Interviewer: The target is a BRO-N domain-containing protein from Gammaproteobacteria: VNVREVYLNGDPWFVAKDVCAALELTNSRTALQMLDDDEKGVNLTYTPGGNQNMRIISESGLYKLIARSRKATTPGTFAHRFSHWVFRNVIPG

The starting nanobody, numbered sequentially, is: EVQLVESGGGLVQAGGSLRLSCAASGFISSANITYWYRQAPGKEREWVAAIVNYRYTYYADSVKGRFTISRDNSKNTVYLQMNSLKPEDTAVYYCNVIEWLSSGTTGDYWGQGTQVTVSS

Folding the sequences together gives this model.
Amino acid sequence: VNVREVYLNGDPWFVAKDVCAALELTNSRTALQMLDDDEKGVNLTYTPGGNQNMRIISESGLYKLIARSRKATTPGTFAHRFSHWVFRNVIPG
Amino acid sequence: EVQLVESGGGLVQAGGSLRLSCAASGFISSANITYWYRQAPGKEREWVAAIVNYRYTYYADSVKGRFTISRDNSKNTVYLQMNSLKPEDTAVYYCNVIEWLSSGTTGDYWGQGTQVTVSS
Repeated sequence: VNVREVYLNGDPWFVAKDVCAALELTNSRTALQMLDDDEKGVNLTYTPGGNQNMRIISESGLYKLIARSRKATTPGTFAHRFSHWVFRNVIPG
Repeated sequence: EVQLVESGGGLVQAGGSLRLSCAASGFISSANITYWYRQAPGKEREWVAAIVNYRYTYYADSVKGRFTISRDNSKNTVYLQMNSLKPEDTAVYYCNVIEWLSSGTTGDYWGQGTQVTVSS
């Protein structure tokens, strides 16, 4: 599963649906309720079916979801493999 | 191989402050999350705070505004500054580090804990 990202004012933001799928969260609305208002937003995204407003999550919001997810920190899950990729490839070294 | 040692616990009166330290015996890369948990007698272990990548900080609602997690860039140590302490903060406090290693494996390190007792 690929997580789409957009840059706002030079900062990376991530499509919420993609993040929730990668972390195996079944209800993205509930997951977004854990985030502060400045950790979530809406971005106009071009798709084959036309323009759509998609929910996005800040970098801080992404890390909060990972830190609060038991699956993301438990070896042997897809959520853990995604978290490994984030920590090794997305976080600046 | 990496060992964590908590320190800074003790007995303090309500309203007081303590600063806990979590010192690591070896190198831990920035690809980590450092957690503080606490456990009071007869209760389940409870998450208190986290620092991700030594940069992003998060807190349980019960401690927001009173506790601060931080790291000294020159040291291999994460701190928990606890202000405005209440008797219900009495617990053994543990640090836990989850490190995503370049090898593809994960380090999961725990300290032995430090007792915090807040008297009324």

All structures here, and all verdicts on whether binding rises, falls or holds, are computed rather than measured.

Is the first step, S29K, N32S, Y56G and Y58H in the binder, tolerated without loss of affinity?

Designer: No, predicted affinity drops sharply, and no reliable complex emerges. In CDR2, Y56 had hydrogen-bonded to target E59 and Y58 to target S60, with both rings against target Y63. The CDR1 residues S29 and N32 only grazed the target, so losing the tyrosines is the likelier cause.

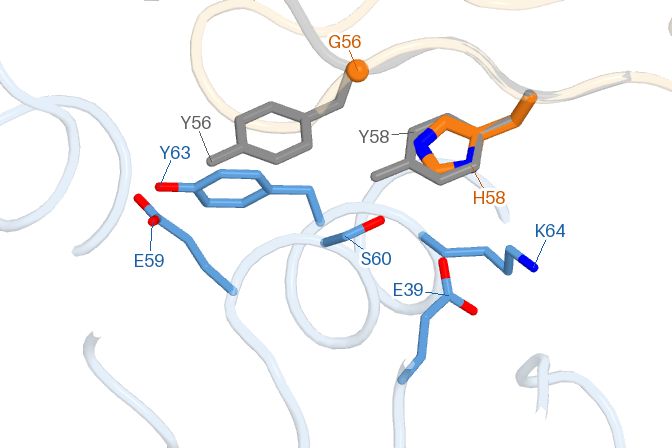
Y58H and Y56G laid onto the earlier pose near target E59, S60, Y63 and K64, with old side chains gray, new ones orange and target residues blue. Throughout, dashed lines are the polar contacts of just the one model drawn; the description keeps to bonds found in a majority of the models.

Interviewer: How do you rate N53I as a modification?

Designer: Beneficial, by the prediction, and it becomes the incumbent. The CDR2 asparagine rested against target I91, whereas isoleucine meets target Y63, F87 and P92. That greasy patch probably suits a hydrocarbon side chain better than a polar amide.

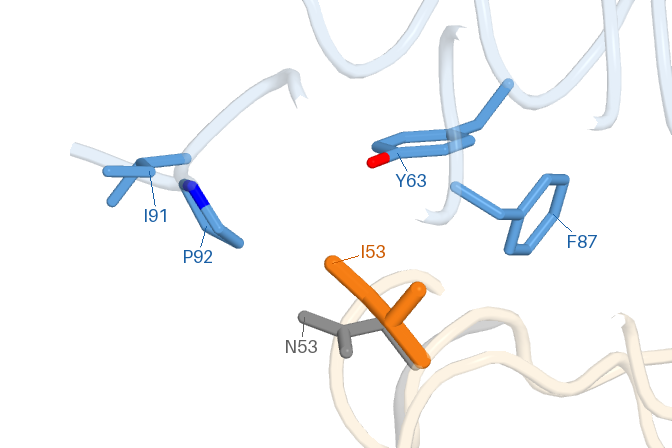
N53I with target Y63, F87, I91 and P92.

Interviewer: Can you help me understand how S29A, I33Y, V52N and Y56F affect recognition?

Designer: Predicted recognition suffers badly, leaving no trustworthy binding mode. Binder I33 sat against target A67 and F87, and V52 against target Y63 and F87. Tyrosine may crowd the first site, asparagine brings polarity to the second, and F56 lacks the hydroxyl for target E59. Their effects can't be separated.

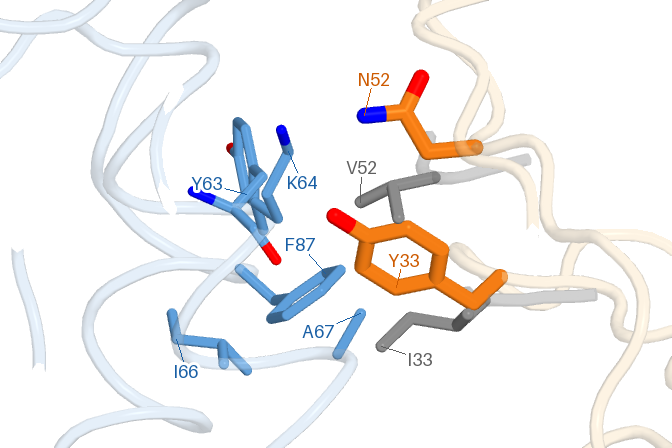
I33Y and V52N laid onto the earlier pose near target Y63, A67 and F87.

Interviewer: If we make N32W, Y35H, Y56F and L101V, do we lose affinity?

Designer: Yes, predicted affinity falls steeply. Binder F56 keeps the ring contacts but loses the hydrogen bond to target E59. In CDR3, the backbone bonds from position 101 to target H84 and from W100 to target R88 also go. Binder H35 preserves the tyrosine's contacts with target A67, and W32 finds no lasting partner. The missing hydrogen bonds may together explain the fall.

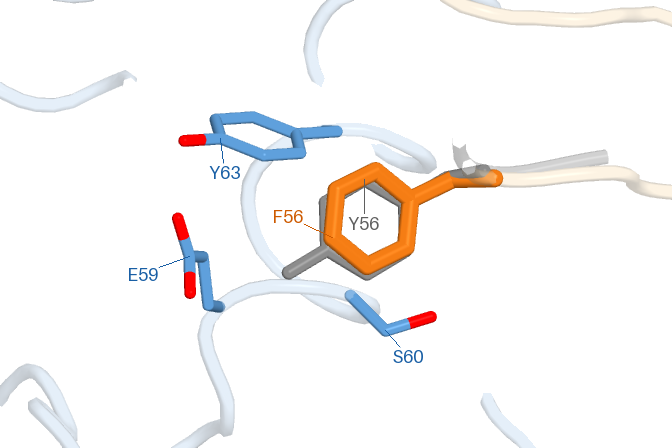
Y56F with target E59, S60 and Y63.

Interviewer: Does the V52I, Y56N variant retain, exceed or fall short of the incumbent's binding?

Designer: It is predicted to fall far short, with no dependable placement on the target. Isoleucine only slightly enlarges the hydrophobic side chain beside target Y63 and F87, while asparagine removes the ring that lay along target E59, S60 and Y63. I suspect the swap at 56, though it isn't isolated.

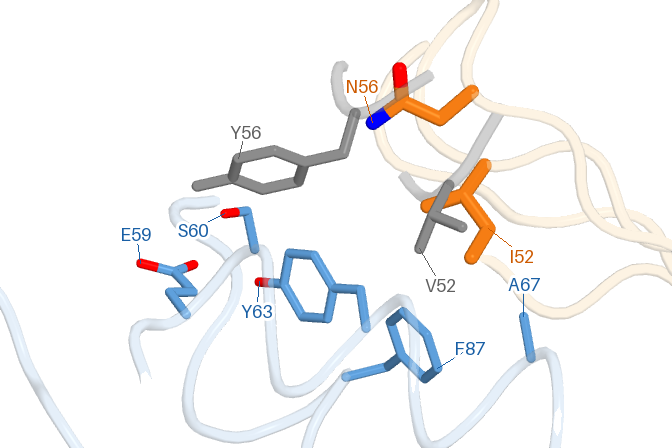
V52I and Y56N with target E59, S60, Y63 and F87.

Interviewer: Suppose the incumbent acquires Y58P, L101M, G104S and T105S. Which way does binding move?

Designer: Probably nowhere: the prediction is about flat, and the incumbent stays. Binder P58 still touches target K64 but gives up the hydrogen bonds to target S60. M101 loses its bond to target H84, and the new CDR3 serines only brush the surface. Meanwhile, the binder's own K64 forms a salt bridge with target D36, and W100 exchanges its bond to target R88 for one to A72. These gains may offset the losses, and Y58 looks replaceable.

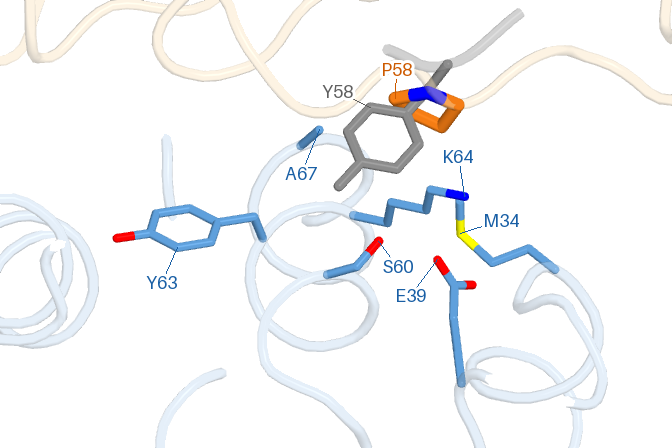
Y58P with target S60, Y63 and K64.

Interviewer: Is Y35L tolerated?

Designer: No, the predicted loss of affinity is large. This CDR1 tyrosine lay against target A67 and hydrogen-bonded to its backbone. Leucine is shorter, cannot make that bond and hardly reaches A67. As a lone swap, it suggests this site needs both reach and a polar group.

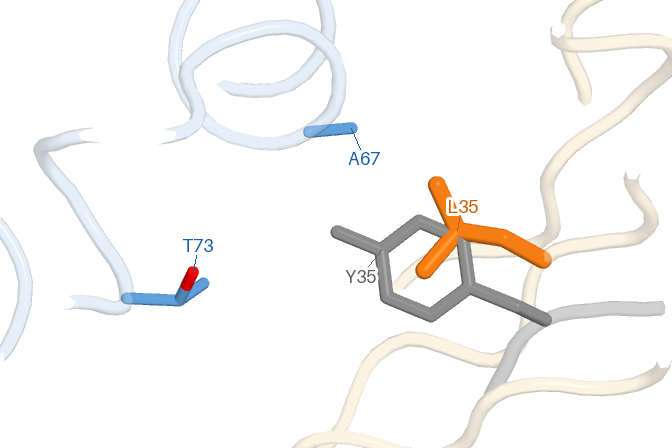
Y35L with target A67 and T73.

Interviewer: What is your rating for Y35N, Y58S, S102A and G104R?

Designer: Very harmful, the prediction says. Binder N35 loses target A67, probably because it is too short despite being polar. S58 keeps only target K64, A102 stays peripheral, and R104 gains a contact with target H84. Given the previous step, the swap at 35 could account for much of the damage.

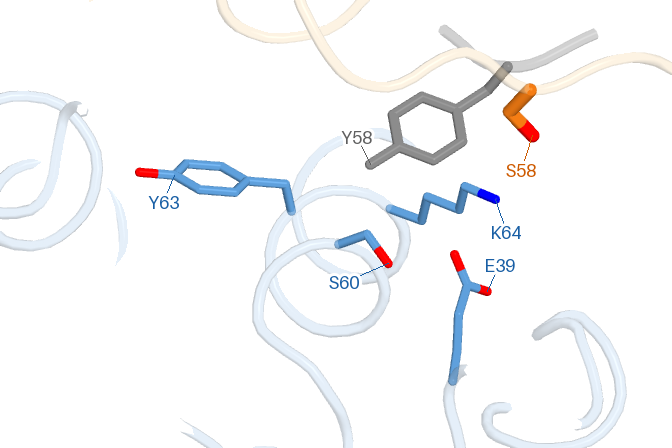
Y58S with target S60, Y63 and K64.

Interviewer: What do Y58D and W100Y do to recognition?

Designer: Predicted recognition improves, making this the incumbent. Binder D58 gives up target S60 and Y63 but stays against K64 and forms a salt bridge with R68, a good match for that basic patch. Neighbouring binder Y59 gains a backbone bond to target R68. In CDR3, Y100 keeps the tryptophan's contacts with target S83, H84, F87 and R88, loses T73, and hydrogen-bonds to the A72 backbone. Either swap or both could be responsible.

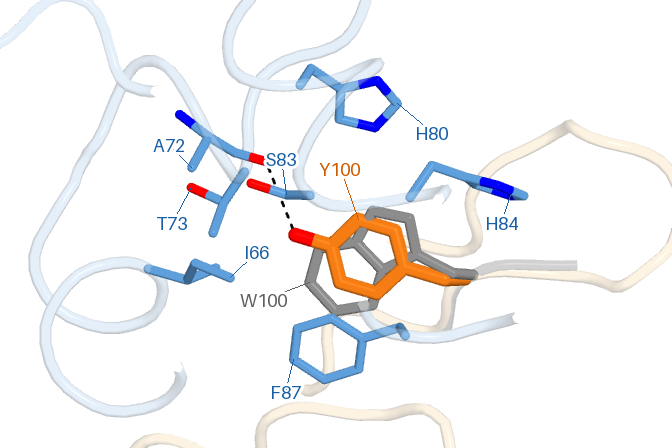
W100Y with target A72, T73, S83, H84 and F87.

Interviewer: Do we lose affinity with N32F and G104N?

Designer: Yes, predicted affinity falls. Binder F32 skims target F87 just as asparagine did, and N104 makes only glancing contacts around target H80. Despite some new contacts, the backbone bonds from binder Y100 to target R88 and from L101 to target H84 disappear. Replacing the flexible glycine may reshape CDR3, although serine there was tolerated in an earlier combination.

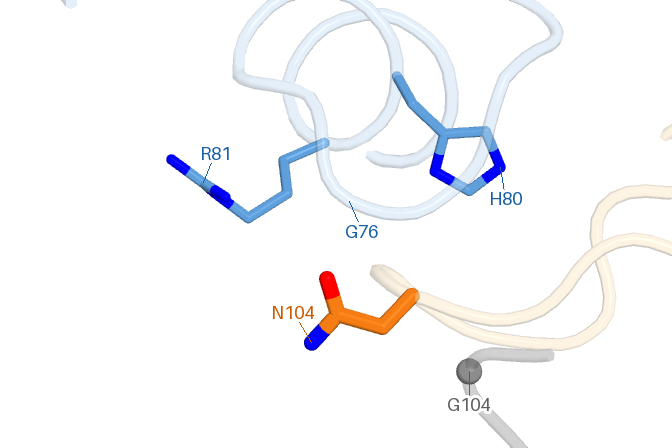
G104N near target G76, H80 and R81, with the old binder laid onto the new pose.

Interviewer: Does I33R retain, exceed or fall short of the incumbent's binding?

Designer: It falls far short in the prediction. Arginine keeps the isoleucine's contacts with target A67 and F87 and even hydrogen-bonds to the target I66 backbone. But binder Y35 no longer rests against target A67, and Y100 loses its bond to target A72. A long, charged side chain in this hydrophobic spot seems to unsettle its neighbours.

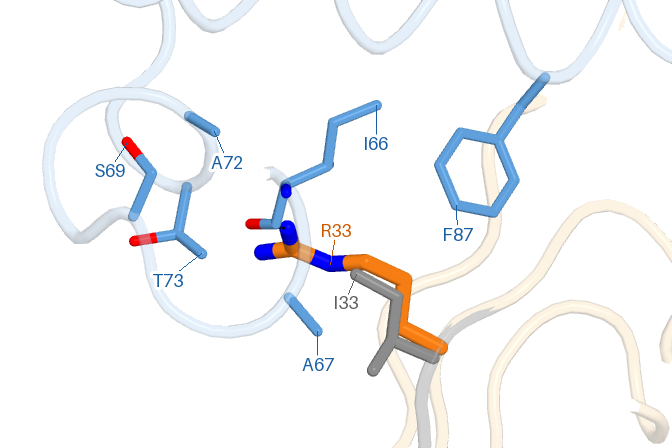
I33R with target I66, A67, A72 and F87.

Interviewer: If the incumbent acquired T105D and T106S, where would binding go?

Designer: It is expected to stay about level, so neither swap is kept. Binder D105 loses the backbone bond to target H84, while S106, which still has a hydroxyl, preserves the bond to target H80. Binder Y100 also gains contact with that histidine. This stretch of CDR3 appears fairly forgiving.

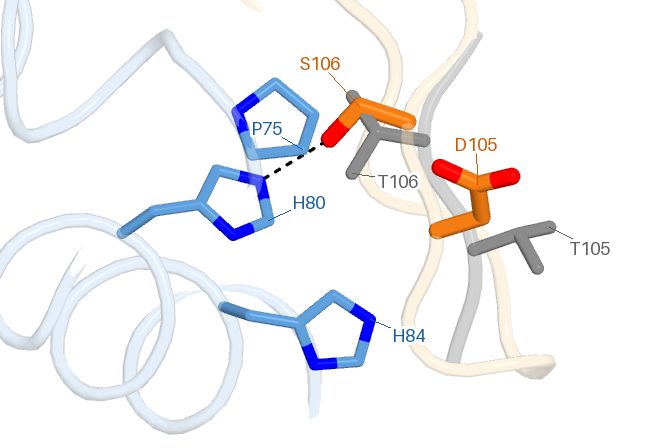
T105D and T106S with target P75, H80 and H84.

Interviewer: Can the binder take I33T, Y59F, Y100W and G104N without losing affinity?

Designer: No, predicted affinity plummets, and the modelled complex is unreliable. Tryptophan at 100 served in earlier incumbents, and binder Y59 bonded to target R68 through its backbone, which phenylalanine shares. Suspicion therefore falls more on T33, smaller and more polar against target A67 and F87, and on N104, already part of a setback.

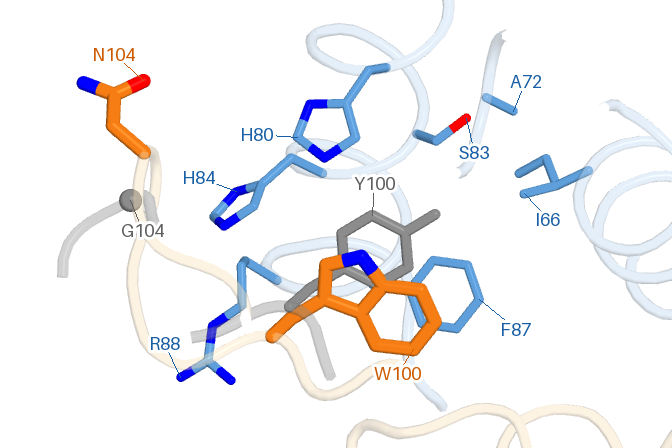
Y100W and G104N laid onto the earlier pose near target A72, H80, H84 and F87.

Interviewer: How would you rate I33S, I53V, L101A and T105H?

Designer: Strongly harmful by prediction, with no convincing docked structure. Shrinking both binder isoleucines presumably thins the hydrophobic cover around target F87. Positions 101 and 105 had backbone bonds to target H84, but each has changed before at no net predicted cost, so the isoleucines are the likelier explanation.

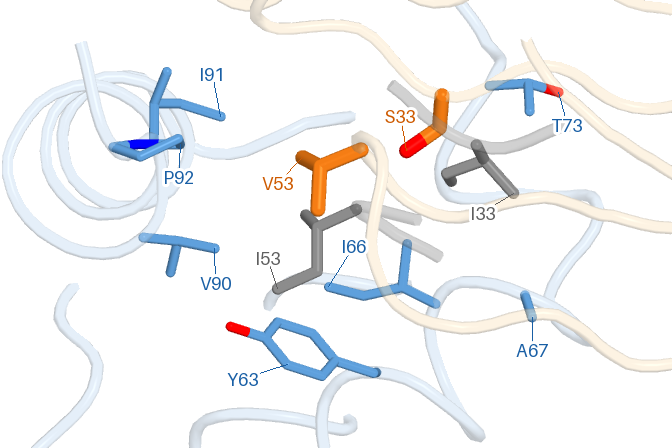
I53V and I33S with target Y63, A67, I91 and P92.

Interviewer: Help me understand the effect of V52I, Y54R, E99D and S103D on recognition.

Designer: Recognition is predicted to improve, and this becomes the incumbent. Binder I52 keeps target Y63 and F87 and extends to K64 and A67, while Y56 picks up target P92. The other swapped positions have no persistent target contact before or after. Fuller packing at 52 is a plausible cause, though indirect effects of the new charges remain possible. It also strengthens the case against Y56N in the earlier pairing with V52I.

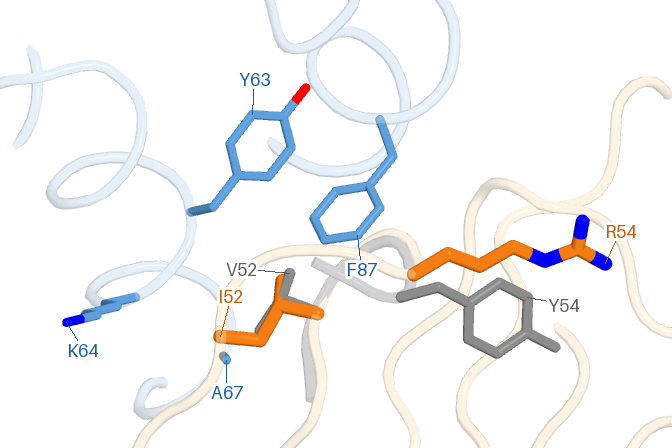
V52I and Y54R, shown with target Y63, K64, A67 and F87.

Interviewer: If we make S29T and Y100G, do we lose affinity?

Designer: Yes, a great deal by prediction, and the binder finds no credible position. In the incumbent, S29 hydrogen-bonds to target R88, which threonine might still manage. Glycine removes the entire ring that lay against target S83, H84 and F87 and reached A72, probably the greater loss.

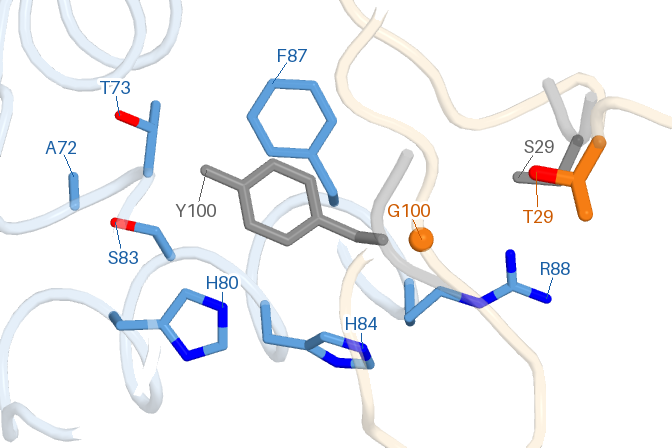
Y100G and S29T laid onto the earlier pose near target A72, H84, F87 and R88.

Interviewer: Which design is best overall?

Designer: The one carrying V52I, N53I, Y54R, Y58D, E99D, W100Y and S103D. It is predicted to bind far better than the start, with a confidently modelled interface.

Its sequence is: EVQLVESGGGLVQAGGSLRLSCAASGFISSANITYWYRQAPGKEREWVAAIIIRRYTDYADSVKGRFTISRDNSKNTVYLQMNSLKPEDTAVYYCNVIDYLSDGTTGDYWGQGTQVTVSS

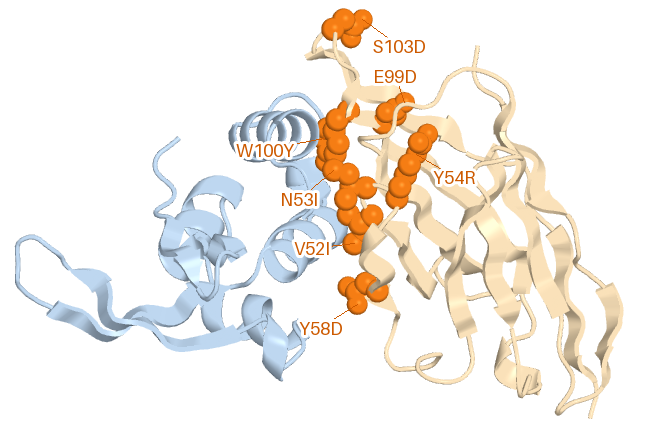
The final complex, with the target pale blue, the binder pale orange and side chains that differ from the start as orange spheres.

Interviewer: What does this target want from a binder?

Designer: The predictions favor hydrophobic side chains, here isoleucines, at binder positions 33, 52 and 53, covering target Y63, A67 and F87. Around them, they favor rings that also hydrogen-bond: Y35 to the target A67 backbone, Y56 to target E59, and Y100 to the target A72 backbone. Aspartate at 58 suits target K64 and R68, though its benefit appears only alongside W100Y.

They disfavor shortening Y35 or putting a charge at 33, each costly as a lone swap. Every variant that otherwise replaces I33, alters Y56 or strips the ring from 100 also fares far worse, although always with other swaps present. Binder positions 105 and 106 allow more freedom, and a new hydrogen bond is a poor trade if it disturbs the central contacts.